Researcher: The target is a DUF1844 domain-containing protein from Nitrospirota: MAESDAAHQAPAFPVTFSSFVISLGSSSLMLMGEKLDPQQQAVPVNLPQAKEIIDLLSVLEEKTKGNLTSEEQTVLRDMLYALRMKYVSLSSGK

The starting binder is a nanobody: QVQLQESGGGLVAAGGSLRLSCAASGNLFGIVFMGWYRQAPGKERELVASILSRGETNYADSVKGRFTISRDNAKNTVYLAMASLKPEDTAVYYCAATELILSRSGGSYIKLKDYWGQGTQVTVSS

This is the structural model for those sequences.
């Protein structure tokens, strides 16, 4: 059976739980001064907005408890850790 | 791990239009930024347009209103639609992407890795 043209569509930029977490976390990182462009183009730091994204990811962690694969759980946990550590560093005046 | 292939460059008269394509392949899981850069002879490479994984776009002032970046997620392709082209737009145009990698090892929990295409020439004749 070969509906290969219809069934073999090129994959999109991955739309998965893990890629969503990465995408959302990257927005928070940019707001905390990470340079996502290869030429080190920075955006202005905005700690309140970065915090809102951290809080949103924290809500997602709670709402998805018991419903994530081990890989998804690792991505979310590691992202939240990285974001919280950076946030604390910046909010302490570093 | 990620490969970027540009296409769509060429020679065009001033006032004309071109559409550049950047097809991405490989493991695109962590790609959080894609953009178009250009480098004219004797000048530094400059960002022309970018699109973030969440869809936010940014443009250089010199191209606002004339260029549009877009993304076709089904084809893993980012486009640069260029209209009202001027001789000053003559350059090699490069596609670039940034991958965000989470790692438990070392002191850093994030790593950013950039990828570049080989470039496509755009020449705008006066």
């Amino acid at each position: 059976m070969a509906e290969s043209d219809a069934a073999h569509q090129a994959p999109a930029f991955p739309v998965t739980f893990s890629s969503f977490v990465i995408s959302l976390g990257s927005s928070s990182l940019m707001l905390m001064g990470e340079k996502l462009d290869p030429q080190q183009q920075a955006v202005p730091v905005n700690l309140p907005q970065a915090k809102e994204i951290i809080d949103l990811l924290s809500v997602l962690e709670e709402k998805t408890k018991g419903n994530l694969t081990s890989e998804e759980q690792t991505v979310l946990r590691d992202m939240l850790y990285a974001l919280r550590m950076k946030y604390v560093s910046l909010s302490s005046g570093k | 791990q990620v490969q970027l292939q540009e296409s769509g460059g060429g020679l065009v008269a001033a006032g004309g239009s071109l559409r550049l394509s950047c097809a991405a392949s490989g493991n695109l899981f962590g790609i959080v930024f894609m953009g178009w850069y250009r480098q004219a002879p004797g000048k530094e490479r400059e960002l022309v347009a970018s699109i973030l994984s969440r869809g936010e776009t940014n443009y250089a002032d010199s191209v606002k209103g004339r260029f549009t970046i877009s993304r076709d997620n089904a084809k893993n392709t980012v486009y640069l639609a260029m209209a009202s082209l001027k001789p000053e737009d003559t350059a090699v145009y490069y596609c670039a992407a940034t991958e965000l990698i989470l790692s438990r090892s070392g002191g850093s929990y994030i790593k950013l890795k950039d990828y570049w295409g080989q470039g496509t020439q755009v020449t705008v004749s006066s």

How does it sit?

Modeller: The structures and binding changes here are computed, not measured. Numbering is sequential, without an antibody scheme. The binder's CDR3 loop rests on target helices, including Leu29, Met79 and Tyr81. CDR2 meets target Ser23 and Met30, while CDR1 and the framework reach target loops around Phe13 and Leu36.

Researcher: The first candidate combines S53A and N58S. Binder Ser53 grazes target Ser23 and Ser26, and Asn58 has no consistent partner. Is the pair favourable or unfavourable for binding?

Modeller: Favourable, as predicted, so both are kept. Ala53 rests against target Ser23, Ser58 makes no lasting contact, and binder Tyr37 gains a hydrogen bond to target Asp37. Neither mutation can be credited alone.

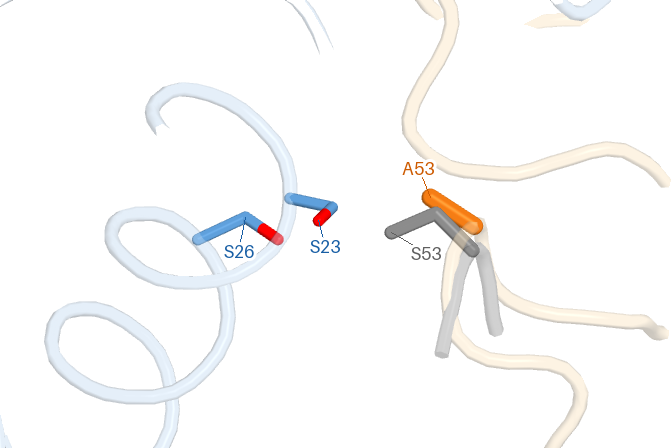
S53A beside target Ser23 and Ser26, with the old side chain gray, the new one orange and target residues blue. Here and below, any dashes link polar atoms that lie close in one sampled model; a bond that most other predictions lack is treated as absent in the text.

Researcher: Binder Leu100 lies against target Ser26. Is binding gained or reduced with L100D?

Modeller: Greatly reduced in the prediction, so leucine stays. No reliable pose emerges, but a charge may be costly to bury here.

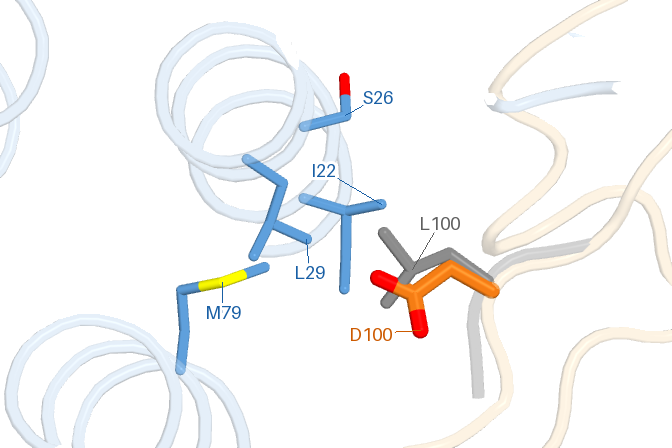
L100D overlaid on the earlier design's pose, with target Ile22, Ser26, Leu29 and Met79.

Researcher: Binder Leu52 touches target Met30. Is L52W a stronger or weaker binder than the best design so far?

Modeller: A weaker one, by prediction, so it is dropped. Tryptophan reaches target Met30 and Leu36, but binder Phe33 loses Leu36 and Tyr37 loses its hydrogen bond. The large ring may displace useful neighbours.

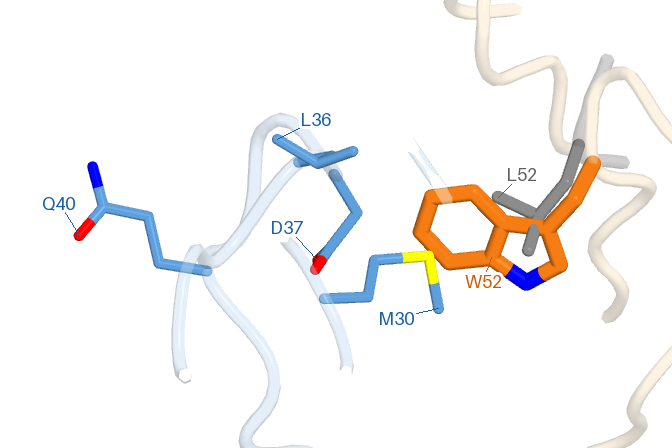
L52W with target Met30, Leu36, Asp37 and Gln40.

Researcher: Binder Ile110 meets target Leu29. Does I110V send binding up, down or leave it flat?

Modeller: Flat, as modelled, and isoleucine stays. Valine still meets Leu29, so the missing carbon seems dispensable.

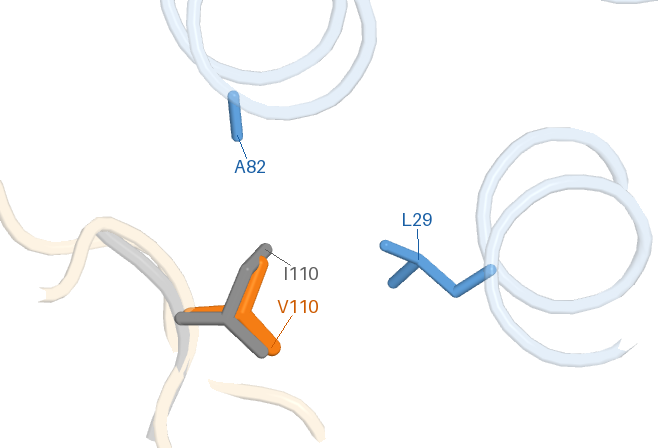
I110V with target Leu29 and Ala82.

Researcher: Binder Phe29 touches target Ser18, Ser19, Ile22 and Val75, while Ala53 touches Ser23. Does F29I with A53S tend to improve or spoil binding?

Modeller: It is predicted to improve it, and both carry forward. Ile29 keeps only target Ser18 and Ser19, while the restored Ser53 hydrogen-bonds to Ser23. Binder Arg71 and Asn73 gain hydrogen bonds to the target backbone at Ala10 and Pro11. The binder may settle better, though the two contributions are not separated.

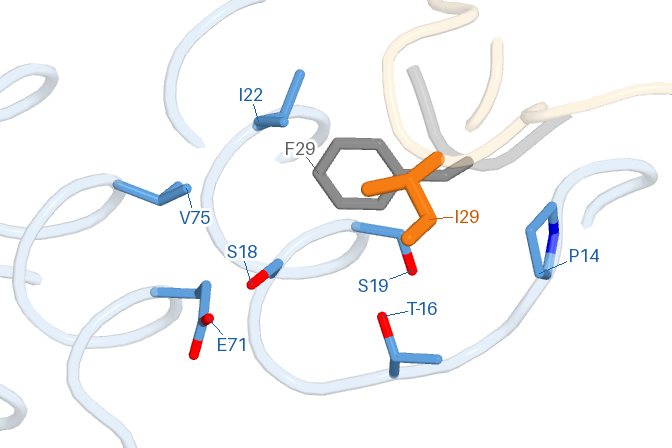
F29I with target Ser18, Ser19, Ile22 and Val75.

Researcher: Binder Phe33 lies on target Leu36 and Asp37, and Tyr109 on target Tyr81, Ala82 and Met85. Is F33R with Y109W favourable or unfavourable?

Modeller: Unfavourable in the model, so neither is kept. Arg33 retains both partners and adds a salt bridge to Asp37, but Trp109 loses Met85, and the bonds to target Ala10 and Pro11 disappear. Those losses may outweigh the charge pair.

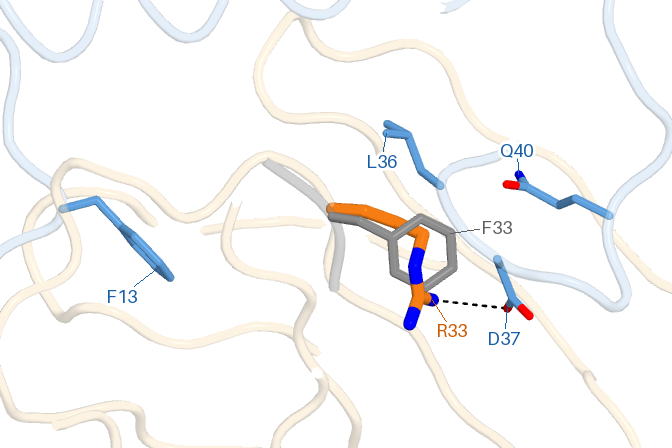
F33R with target Leu36, Asp37 and Gln40.

Researcher: Binder Ile29 contacts target Ser18 and Ser19, and Arg54 contacts Ser23. Is binding gained or reduced with I29Q and R54Y?

Modeller: Predicted binding is reduced, and both are dropped. Gln29 keeps both serines and Tyr54 adds target Leu24, but hydrogen bonds to target Ala10, Pro11 and Gln39 vanish. Added local contact may not repay losses elsewhere.

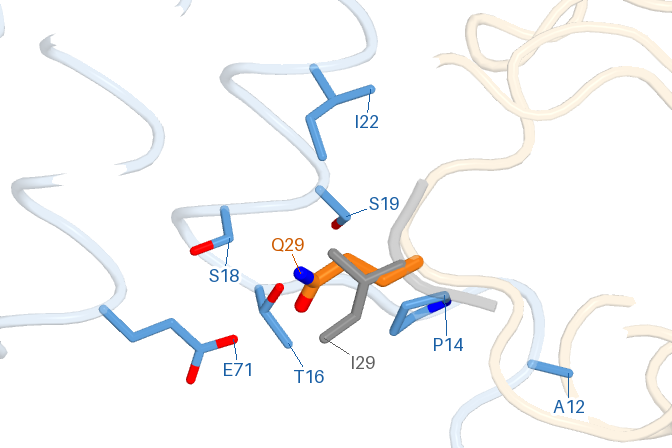
I29Q with target Thr16, Ser18, Ser19 and Ile22.

Researcher: Binder Ile110 now touches target Leu29 and Ala82, and Leu112 touches Leu36. Does I110V with L112K make a stronger or weaker binder?

Modeller: A weaker one is expected, so the pair is set aside. Val110 loses Ala82. Lys112 trades Leu36 for a salt bridge with target Glu34 and a hydrogen bond to the Lys35 backbone. Since I110V alone looks neutral in an earlier design, losing the leucine pairing is the likelier cost.

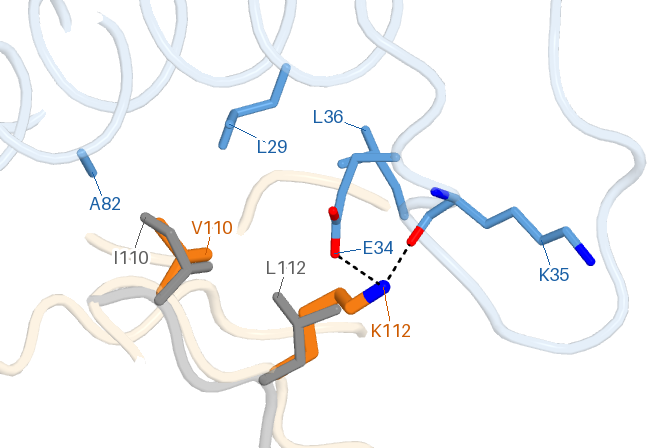
L112K and I110V with target Leu29, Glu34, Lys35, Leu36 and Ala82.

Researcher: I29D puts a charge where binder Ile29 meets target Ser18 and Ser19. Up, down or flat?

Modeller: Computed binding is flat, so Ile29 remains. Aspartate touches Ser19 and hydrogen-bonds to target Thr16. These hydroxyl-bearing neighbours probably make a charge tolerable.

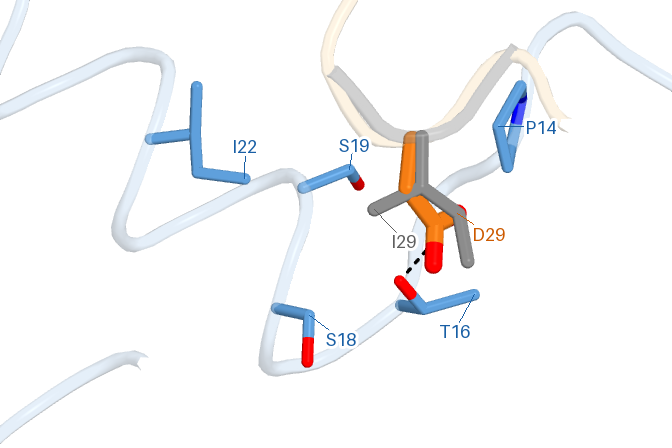
I29D with target Thr16, Ser18 and Ser19.

Researcher: Binder Gly30 only brushes target Ile22, and Arg54 rests on Ser23. Does G30F with R54Q improve or spoil binding?

Modeller: It is expected to spoil it, so neither stays. Phe30 reaches target Ile22 and Val75, and Gln54 hydrogen-bonds to target Ser27. However, binder Leu102 loses Val75, so the new ring may compete with it. Removing the arginine could also matter.

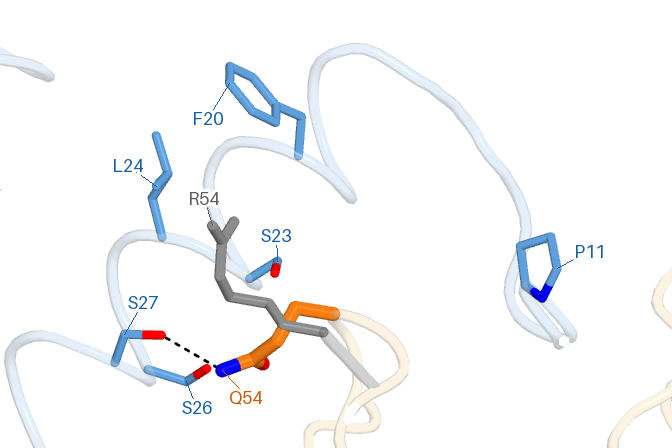
R54Q with target Ser23, Leu24 and Ser27.

Researcher: Binder Tyr109 sits against target Tyr81, Ala82 and Met85. Is Y109F favourable or unfavourable?

Modeller: Unfavourable, the prediction says, and tyrosine stays. Phenylalanine keeps Tyr81 and Ala82 but loses Met85. Only the hydroxyl is removed, which suggests it supplies useful reach along this helix.

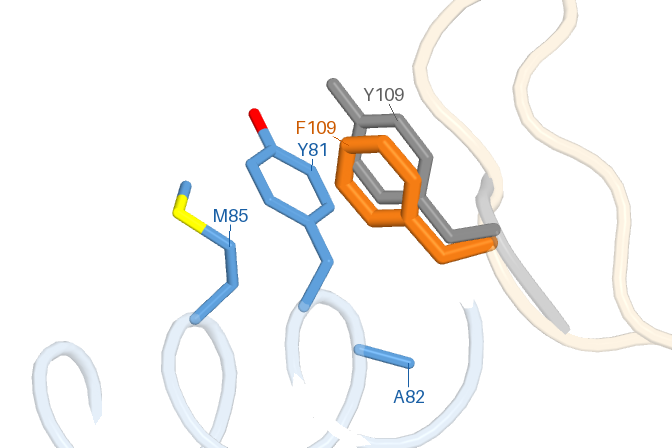
Y109F with target Tyr81, Ala82 and Met85.

Researcher: Binder Ile29 touches target Ser18 and Ser19, and Ser53 hydrogen-bonds to Ser23. Is binding gained or reduced with I29D and S53A?

Modeller: Neither; it is modelled as about unchanged, and the pair is not adopted. Asp29 again bonds to target Thr16, while Ala53 touches Ser23 without a hydrogen bond. As I29D alone looks neutral, that serine bond seems to add little.

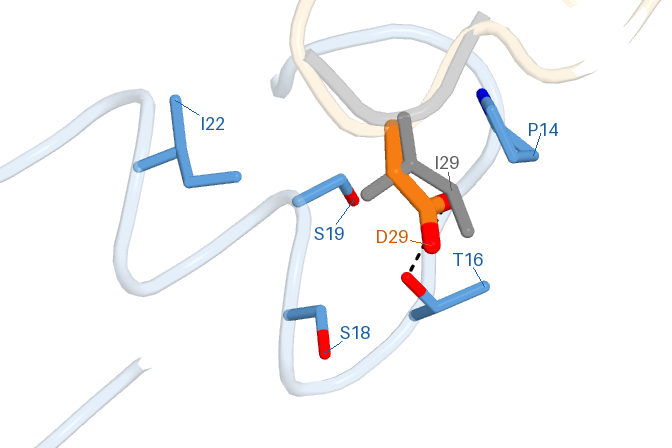
I29D with target Pro14, Thr16, Ser18 and Ser19.

Researcher: L100V shortens binder Leu100, which contacts target Ser26. A stronger binder or a weaker one?

Modeller: A weaker one, as computed, so leucine remains. Valine touches target Ile22 instead. Hydrophobic character alone seems insufficient here, and leucine's length and shape probably count.

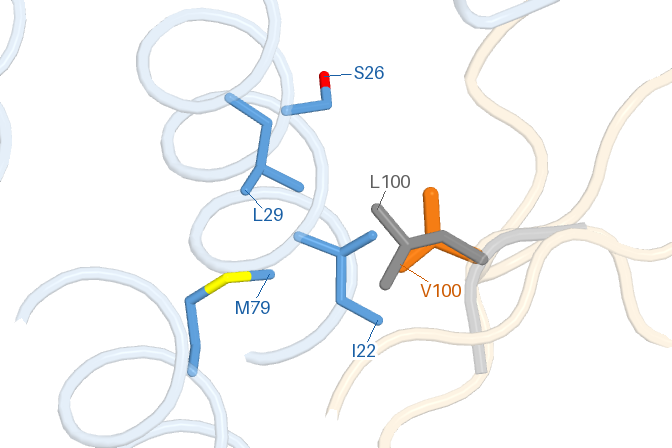
L100V with target Ile22, Ser26, Leu29 and Met79.

Researcher: Binder Tyr109 covers target Tyr81, Ala82 and Met85, and Ile110 meets Leu29 and Ala82. With Y109D and I110L, is binding up, down or flat?

Modeller: Down in the prediction, so both are discarded. Leu110 keeps both partners, whereas Asp109 has no lasting contact. Losing the aromatic ring is the likelier cause, though this candidate does not isolate it.

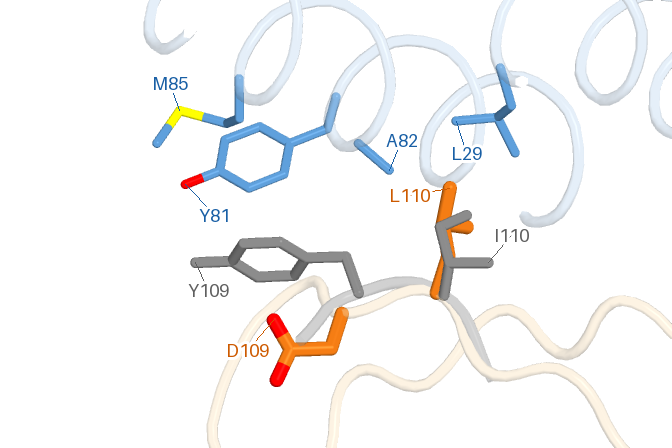
I110L and Y109D with target Leu29, Tyr81, Ala82 and Met85.

Researcher: Binder Asp114 has no consistent target partner. Does D114K tend to improve or spoil binding?

Modeller: It is predicted to improve it, giving a new best design so far. Lys114 forms a salt bridge with target Asp37, and binder Thr98 gains packing against target Leu36. The bonds to target Ala10 and Pro11 disappear, so their loss alone is unlikely to explain earlier setbacks. Lysine probably helps by pairing charges at a previously idle position.

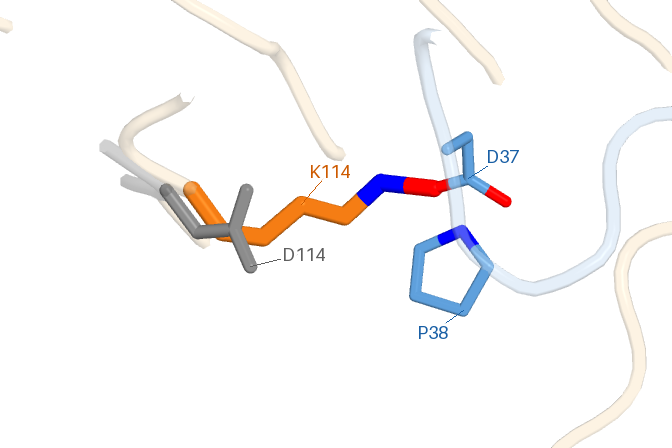
D114K with target Asp37 and Pro38.

Researcher: Binder Ser53 hydrogen-bonds to target Ser23, while Thr98 touches target Leu36 and bonds to its backbone. Is S53N with T98F favourable or unfavourable?

Modeller: Strongly unfavourable in the model, so neither is kept. Asn53 touches Ser23 and Phe98 touches target Leu36 and Asp37, but both hydrogen bonds are gone. Binder Leu100 and Leu102 also lose target Ser26 and Val75. The bulky ring may shift CDR3, although either mutation could contribute.

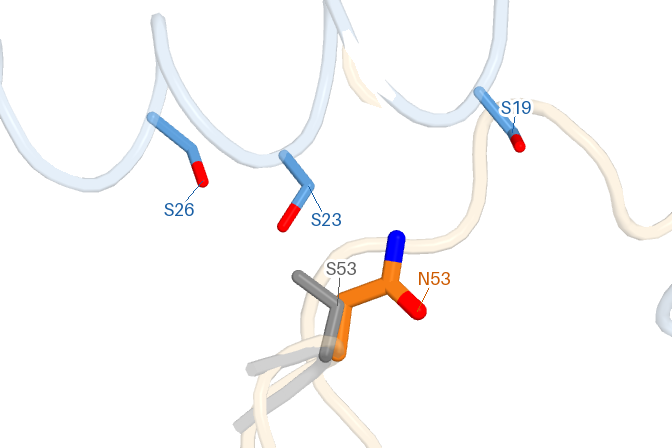
S53N with target Ser19, Ser23 and Ser26.

Researcher: Which design comes out best overall?

Modeller: The one carrying F29I, N58S and D114K, with a confidently modelled interface and far better predicted binding than the start: QVQLQESGGGLVAAGGSLRLSCAASGNLIGIVFMGWYRQAPGKERELVASILSRGETSYADSVKGRFTISRDNAKNTVYLAMASLKPEDTAVYYCAATELILSRSGGSYIKLKKYWGQGTQVTVSS

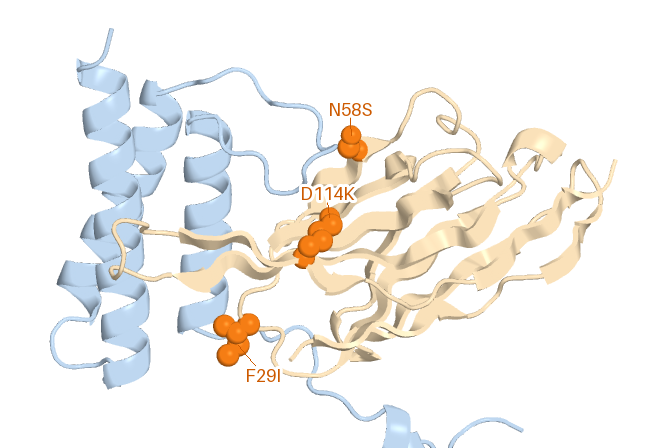
The final complex, with the target pale blue, the binder pale orange and side chains that differ from the start as orange spheres.

Researcher: What does this target want from a binder?

Modeller: The predictions favour closely fitted hydrophobic side chains: binder Leu100 against target Ser26 and Met79, Leu52 against Met30, and probably Leu112 against Leu36. They favour tyrosine at binder position 109, spanning target Tyr81 to Met85, and lysine at 114, facing Asp37. Binder Thr98, with its backbone hydrogen bond, looks worth keeping, as do Phe33 and Arg54, though these change only in paired mutations.

There is more freedom at binder position 29, which accepts isoleucine or aspartate, at 53, which accepts serine or alanine, and at 110, where valine can replace isoleucine. The predictions disfavour a charged or shorter residue at 100, large rings that displace neighbouring contacts, and salt bridges that come at the expense of hydrophobic packing.